The target is the FAD assembly factor SdhE from Alphaproteobacteria.

Target sequence: MDARRRKLLFRANHRGFKEMDMMMGEFAGKHLDQMDEKALDEFERLLDTDDQDVYGWIIGREQEPEMLQGKVMDMLKAFDLPTHMKEKGLL

Starting antibody Fv, numbered sequentially along each chain: VH: QVQLVQSGAEVKKPGASVKVSCKASGYTLTHYDMNWMRQAPGQGLEWMGWIMTHHRLATYADKFQGRVTFTLDTSISTAYMELSRLRSDDTAVYYCARPGDYRSEEDSPKWGQGTLVTVSS VL: DVVMTQSPLSLPVTLGQPASISCRSSQSLVRGDGNNFLHWYLQKPGQSPQLLIYLASNRDWGVPDRFSGSGSGTDFTLKISRVEAEDVGVYYCMQDAHIPNTFGQGTKLEIK

Structure prediction before any mutation:
Amino acid sequence: MDARRRKLLFRANHRGFKEMDMMMGEFAGKHLDQMDEKALDEFERLLDTDDQDVYGWIIGREQEPEMLQGKVMDMLKAFDLPTHMKEKGLL
Amino acid sequence: QVQLVQSGAEVKKPGASVKVSCKASGYTLTHYDMNWMRQAPGQGLEWMGWIMTHHRLATYADKFQGRVTFTLDTSISTAYMELSRLRSDDTAVYYCARPGDYRSEEDSPKWGQGTLVTVSS
Amino acid sequence: DVVMTQSPLSLPVTLGQPASISCRSSQSLVRGDGNNFLHWYLQKPGQSPQLLIYLASNRDWGVPDRFSGSGSGTDFTLKISRVEAEDVGVYYCMQDAHIPNTFGQGTKLEIK
Repeated sequence: MDARRRKLLFRANHRGFKEMDMMMGEFAGKHLDQMDEKALDEFERLLDTDDQDVYGWIIGREQEPEMLQGKVMDMLKAFDLPTHMKEKGLL
Repeated sequence: QVQLVQSGAEVKKPGASVKVSCKASGYTLTHYDMNWMRQAPGQGLEWMGWIMTHHRLATYADKFQGRVTFTLDTSISTAYMELSRLRSDDTAVYYCARPGDYRSEEDSPKWGQGTLVTVSS
Repeated sequence: DVVMTQSPLSLPVTLGQPASISCRSSQSLVRGDGNNFLHWYLQKPGQSPQLLIYLASNRDWGVPDRFSGSGSGTDFTLKISRVEAEDVGVYYCMQDAHIPNTFGQGTKLEIK
């Protein structure tokens, strides 16, 4: 794992509230190594965004703005957190 | 208007189970997570756990692990807390509570009115 | 578990006078965004708890400006500049920085 990915993984695991730590940290742990540079740029922009906004977009409370639409947001919305956690033995 | 309306008071014997309902209105149940707390008579508040309602992923305080289950029925906008193997020291008022994101009045935290569960022989 | 210690546990106050409640946590409540995940609730007699202050210092919607919160890390304070009759009840601090969420013991505010 290169330096950029290590930094993004650290940021994903150090969010404001616990739900975002879990959601973003586990997502990054699973997908970060397979992201190309465009996906990494998209993920980084989401990590730079307010946690309450991003969580609300992921769970469908609100629609993300067009500039933050993309493959990574789609992957976050589709991420099956309960199954992932069960498979890792974290539940 | 955002409301959480809980089921009515219950009297149970030791060893039984209780299932408290929490009906959400004025918002979509899966748009906010749900917390459960309790308060024994004359005592302070105790957190029992929460459920991430979108993911249906529950986290329980260790004290209740193995005795408590949180579930949802989104078709009727209702969250449930079930506590099993009741003891007399489970006598308390049980609360559901939705967190807020503090963006507006509608996004302020909301608590249900509470459900008294009395466990007595 | 993070222990939340409130002081005082009983607070008799004369109408119109200031009141101050302390809350100390056994661990830092700062998370990755720099916020302190410490909140203040009031439970009025016969009612559910209601939020007053979130993230240490922010008043919730509709909370009068005579209520203020301050502090960081492990030491927090709720202040009421002028106590009114409607302020009677039990005040709780609560942290949600660490699992499990934990409450202070409560401070009962009474008019003397």

All structures and outcomes here are computed rather than measured, so real binding may differ.

What does VH Asp33Lys + VH Met52Phe do to the starting design?

Prediction: The pair is expected to hurt badly. In CDR-H1, Asp33 hydrogen-bonds to target Tyr55 but sits near the like-charged target Glu19, while Met52 in CDR-H2 rests against both and against target Leu81. Although lysine offers a complementary charge, the mutant cannot be placed reliably, and neither mutation can be blamed alone. The starting design remains the incumbent.

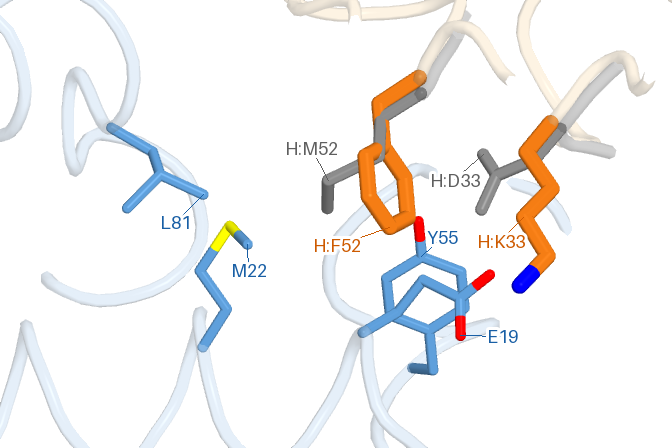
VH Asp33Lys + VH Met52Phe overlaid on the incumbent's pose, with old side chains gray, new ones orange, and target Glu19, Met22, Tyr55 and Leu81 blue. Dashes in these pictures mark polar contacts in a single prediction; a bond that most other predictions lack is treated as absent in the text.

How does VH His55Tyr + VL Asp33Ser fare?

Prediction: This mutant is predicted to be harmless but no better, so the incumbent stays. In CDR-H2, tyrosine keeps histidine's contacts with target Leu81 and Pro82 and adds Met23. In CDR-L1, serine only grazes target Gly16, where aspartate packed, and VL Arg31 loses its hydrogen bond there. Gains and losses may cancel.

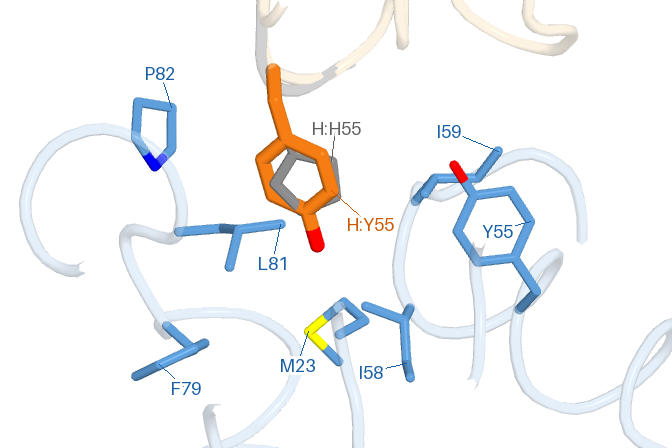
VH His55Tyr beside target Met23, Leu81 and Pro82.

What follows from VH Asp33Gly + VL Asp33Asn?

Prediction: The result is computed to be strongly unfavorable. Glycine has no side chain to bond with target Tyr55, and asparagine loses hold of target Gly16. The salt bridge from VH Asp101 to target Arg61 also disappears, suggesting that the disturbance spreads.

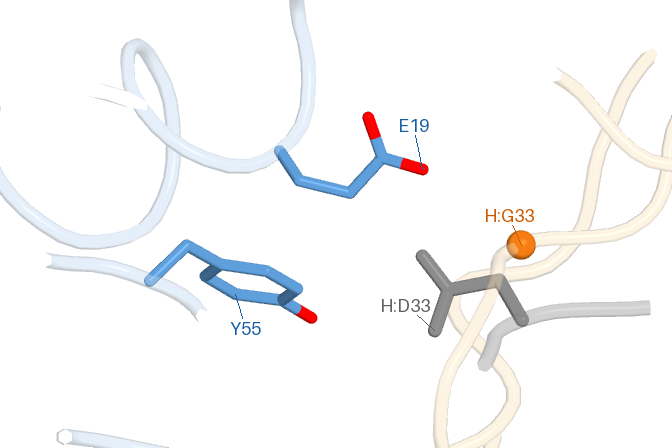
VH Asp33Gly with target Glu19 and Tyr55.

How does VL Asn101Asp compare with the incumbent?

Prediction: It is predicted to be tolerated, without gain, and is not kept. This CDR-L3 residue trades a hydrogen bond to target Lys18 for a salt bridge. Meanwhile VL Arg31 loses its bond to the target Gly16 backbone, perhaps offsetting the new attraction.

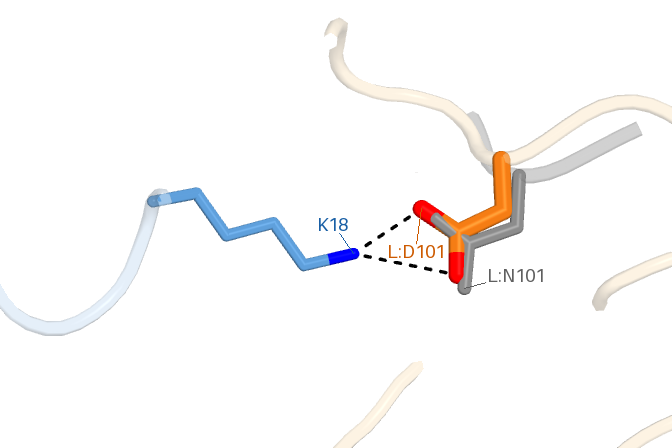
VL Asn101Asp with target Lys18.

What happens with VH Arg103Ala?

Prediction: Alanine is expected to hurt. The CDR-H3 arginine forms salt bridges with target Asp50 and Asp53, whereas alanine makes no lasting contact. This acidic patch appears to reward a long, positive side chain.

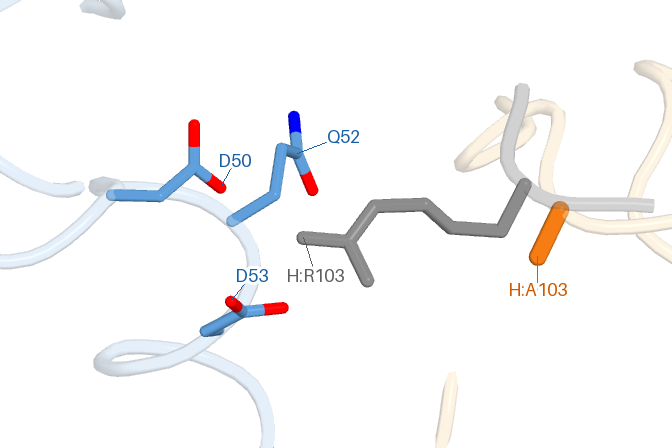
VH Arg103Ala near target Asp50, Gln52 and Asp53.

What is the effect of VH Asp33Tyr?

Prediction: This mutation is predicted to be very damaging. Tyrosine lies against target Glu19 but gives up the hydrogen bond and packing with target Tyr55, and VL Arg31 lets go of target Gly16. Aspartate's fit with that target tyrosine seems to outweigh the nearby repulsion.

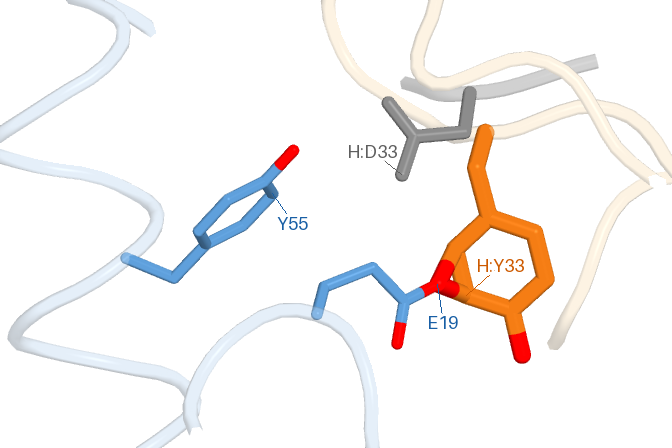
VH Asp33Tyr beside target Glu19 and Tyr55.

How does the design respond to VL Phe37Met?

Prediction: Methionine is computed to be favorable, and this mutant becomes the incumbent. The CDR-L1 phenylalanine packed against target Gly16 and Phe17, which methionine merely brushes. The contacts do not explain the improvement.

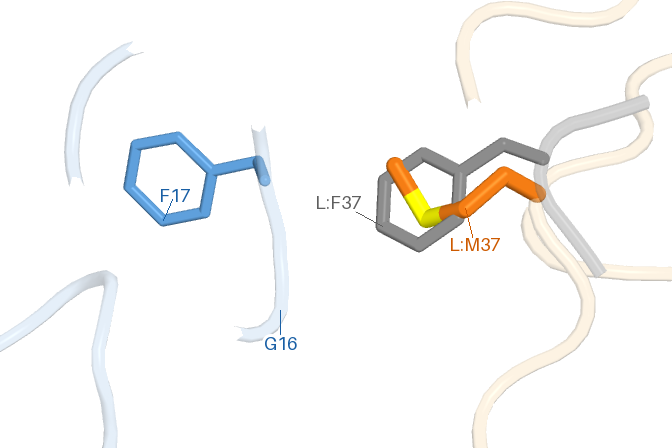
VL Phe37Met with target Gly16 and Phe17.

What does VH Arg103Ser + VL Asp33Glu bring?

Prediction: Together they are predicted to be very harmful. Serine drops arginine's salt bridges, which in this incumbent reach target Asp53 and Glu62. Glutamate escapes aspartate's closeness to the like-charged target Asp51 but loses contact with target Gly16. Given the earlier alanine mutant, the missing bridges probably account for part of the cost.

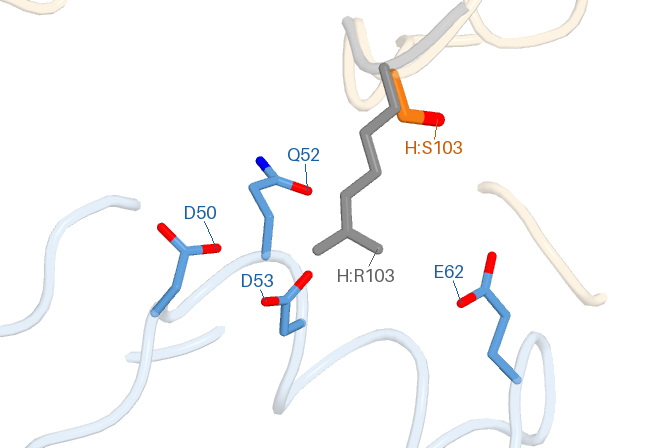
VH Arg103Ser near target Asp50, Gln52, Asp53 and Glu62.

Where does VH Leu57Tyr + VL Ile99Val lead?

Prediction: The combination is computed to be unfavorable. In CDR-H2, leucine touches target Leu81 and Leu91; tyrosine loses the latter while adding target Met22, Pro82 and Met85. Valine in CDR-L3 keeps isoleucine's contact with target Lys18. Touching more residues need not mean fitting better, though either mutation could be responsible.

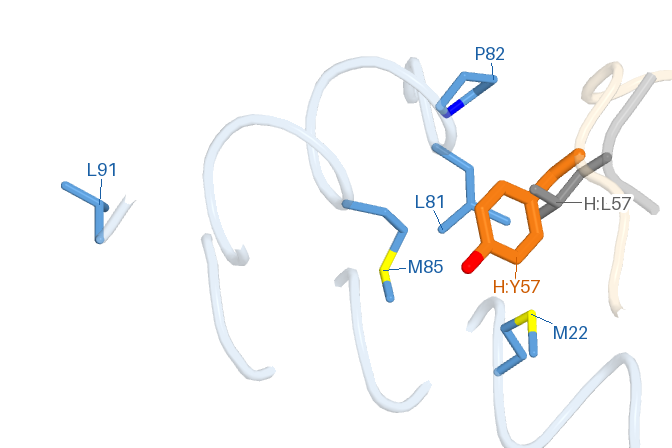
VH Leu57Tyr among target Met22, Leu81, Pro82, Met85 and Leu91.

What about VH Leu57Thr + VL Asp96Asn?

Prediction: This mutant is expected to hurt severely. Smaller, polar threonine may poorly suit target Leu81 and Leu91, where leucine sat, while VL Asp96 only skimmed target Lys18. No dependable bound arrangement emerges, so that explanation is tentative.

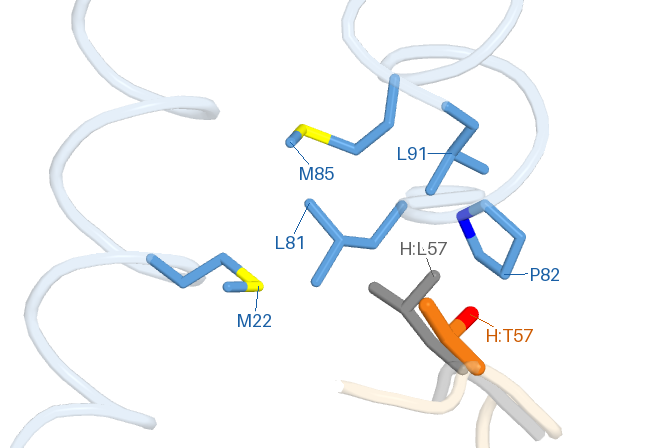
VH Leu57Thr overlaid on the incumbent's pose, near target Leu81, Pro82 and Leu91.

How does VH Asp33Pro + VH Arg103His turn out?

Prediction: It is predicted to be highly damaging. Proline touches target Glu19 but loses the bond to target Tyr55, and histidine offers a hydrogen bond to target Asp53 in place of arginine's salt bridges. VH His54 also loses its bond to the target Ile59 backbone. All these losses plausibly contribute.

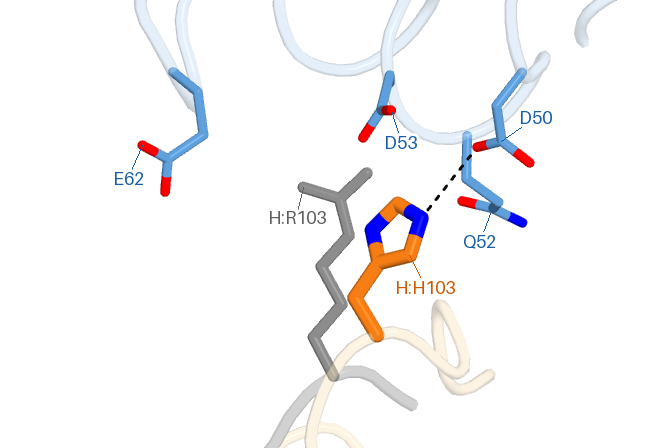
VH Arg103His with target Asp50, Gln52, Asp53 and Glu62.

What comes of VH His55Tyr + VL Ile99Trp?

Prediction: The pair is computed to be neutral, leaving the incumbent in place. Tyrosine again adds target Met23 without evident benefit. Tryptophan has less contact with target Lys18 than isoleucine had, while the VL Asp96 backbone gains a hydrogen bond to that lysine.

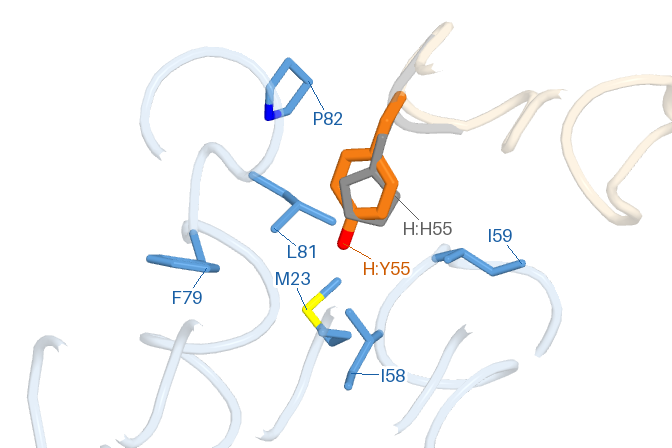
VH His55Tyr near target Met23, Phe79, Leu81 and Pro82.

How does VH His54Leu + VH His55Val perform?

Prediction: These mutations are predicted to be very harmful. In the incumbent, VH His54 hydrogen-bonds to the target Ile59 backbone, and VH His55 leans on target Leu81 and Pro82. Leucine's side chain cannot make that bond, a possible cause, but the mutant's position is too uncertain to assign contacts.

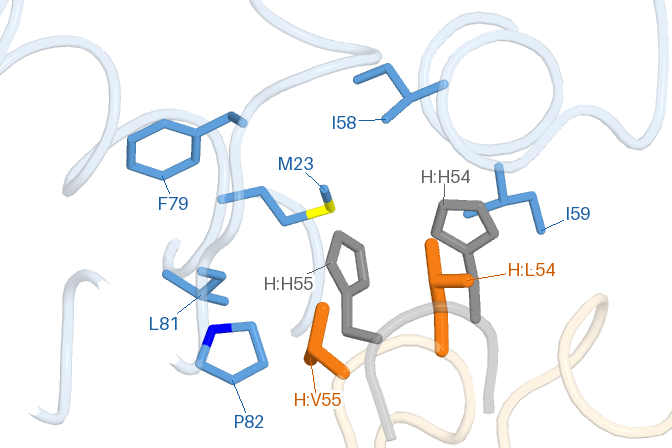
VH His54Leu + VH His55Val with target Ile59, Leu81 and Pro82.

What does VH Asp101Val do?

Prediction: Valine is expected to help, and it joins VL Met37 in the incumbent. This CDR-H3 position still packs against target Gln52, losing both a salt bridge to target Arg61 and a like-charge encounter with target Glu62. Relief from repulsion, or from the cost of stripping water off a charge, may outweigh the bridge.

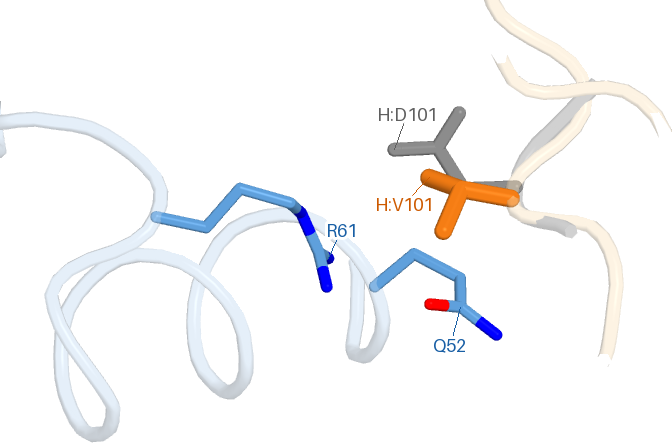
VH Asp101Val beside target Gln52 and Arg61.

How does VH Pro109Val + VL Met37Arg compare?

Prediction: The mutant is predicted to be advantageous, and both mutations are carried forward. Neither residue at VH 109 steadily contacts the target, and arginine rests on target Phe17 as methionine did. VL Arg31 also stops touching target Lys18. These contacts leave the gain unexplained, and neither mutation can take sole credit.

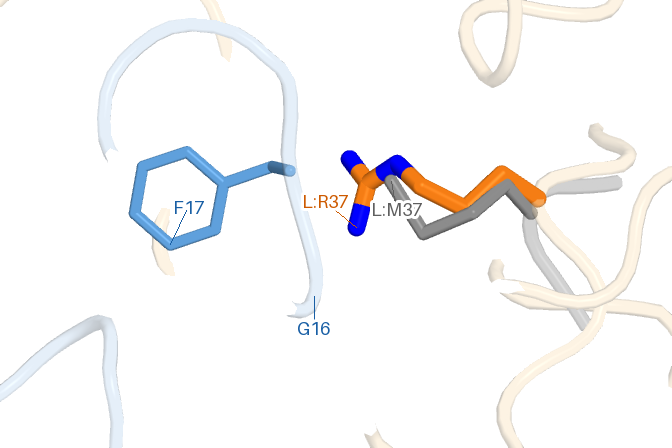
VL Met37Arg with target Gly16 and Phe17.

What results from VH Leu57Ala?

Prediction: The mutation is computed to be unfavorable. Leucine spans target Leu81, Pro82 and Leu91, whereas alanine scarcely reaches that proline. VH Trp50 also loses a hydrogen bond to target Glu19. Alanine is probably too small to cover this hydrophobic patch.

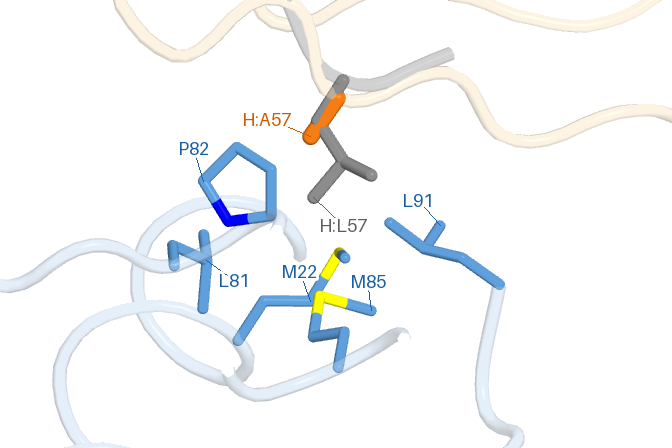
VH Leu57Ala near target Leu81, Pro82 and Leu91.

How does VL Arg31Lys fare?

Prediction: Lysine is predicted to be tolerated, with no advantage, so arginine stays. It preserves the salt bridge to target Asp21 and the packing against target Gly16 and Phe17. Its predecessor's hydrogen bond to the target Arg15 backbone is lost, as is that from VL Asn101 to target Lys18. Charge and reach seem to matter most here.

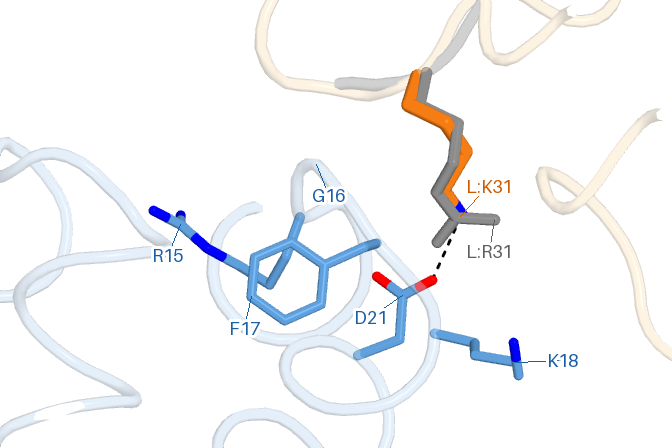
VL Arg31Lys among target Arg15, Gly16, Phe17, Lys18 and Asp21.

What is the effect of VL Asp96Ser + VL Asn101Leu?

Prediction: The pair is expected to hurt and is not kept. Serine loses a faint contact with target Lys18, and leucine replaces a hydrogen bond to that lysine with packing. Neighbouring contacts with target Phe17, Glu19 and Met22 also lapse. The lysine may prefer polar partners.

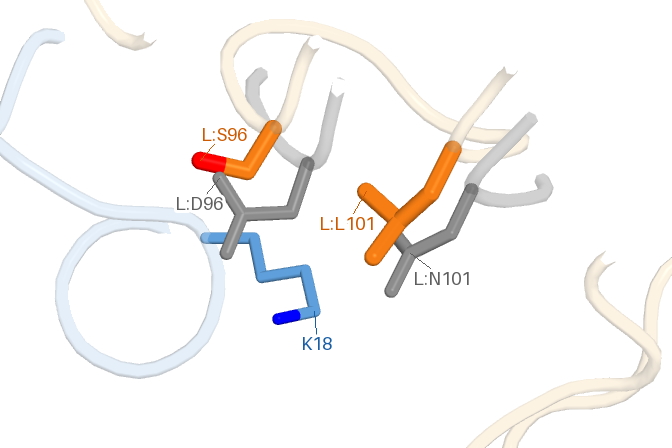
VL Asp96Ser + VL Asn101Leu beside target Lys18.

The best design overall carries VH Asp101Val + VH Pro109Val + VL Phe37Arg and is computed to be far more favorable than the start, with a confidently modelled interface.

Final sequence: VH: QVQLVQSGAEVKKPGASVKVSCKASGYTLTHYDMNWMRQAPGQGLEWMGWIMTHHRLATYADKFQGRVTFTLDTSISTAYMELSRLRSDDTAVYYCARPGVYRSEEDSVKWGQGTLVTVSS VL: DVVMTQSPLSLPVTLGQPASISCRSSQSLVRGDGNNRLHWYLQKPGQSPQLLIYLASNRDWGVPDRFSGSGSGTDFTLKISRVEAEDVGVYYCMQDAHIPNTFGQGTKLEIK

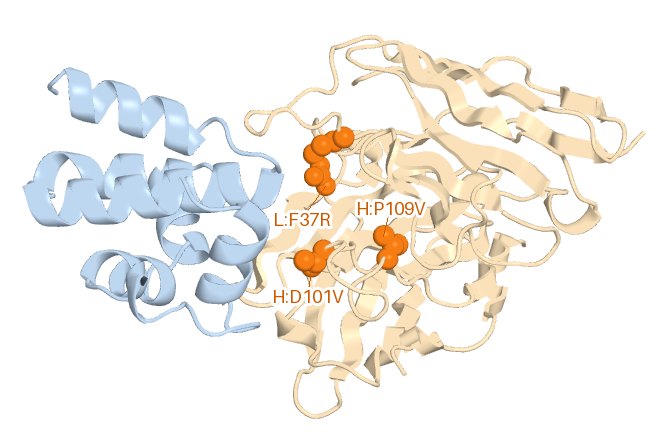
The final complex, with the target pale blue, the binder pale orange and side chains that differ from the start as orange spheres.

Against SdhE, the predictions favor aspartate at VH 33 to hydrogen-bond with target Tyr55, arginine at VH 103 for the acidic patch around target Asp53, and leucine at VH 57 against target Leu81, Pro82 and Leu91. Either arginine or lysine serves at VL 31, facing target Asp21. Valine is preferred to aspartate at VH 101, and methionine to phenylalanine at VL 37, where arginine together with VH Val109 does better still. On weaker evidence from paired mutations, the predictions also favor keeping VH Met52, VH His54 and a polar VL 101 beside target Lys18. They argue against replacing VH Asp33 just to relieve repulsion, removing the charge at VH 103, shrinking VH Leu57, or assuming that an extra contact or salt bridge will improve a design.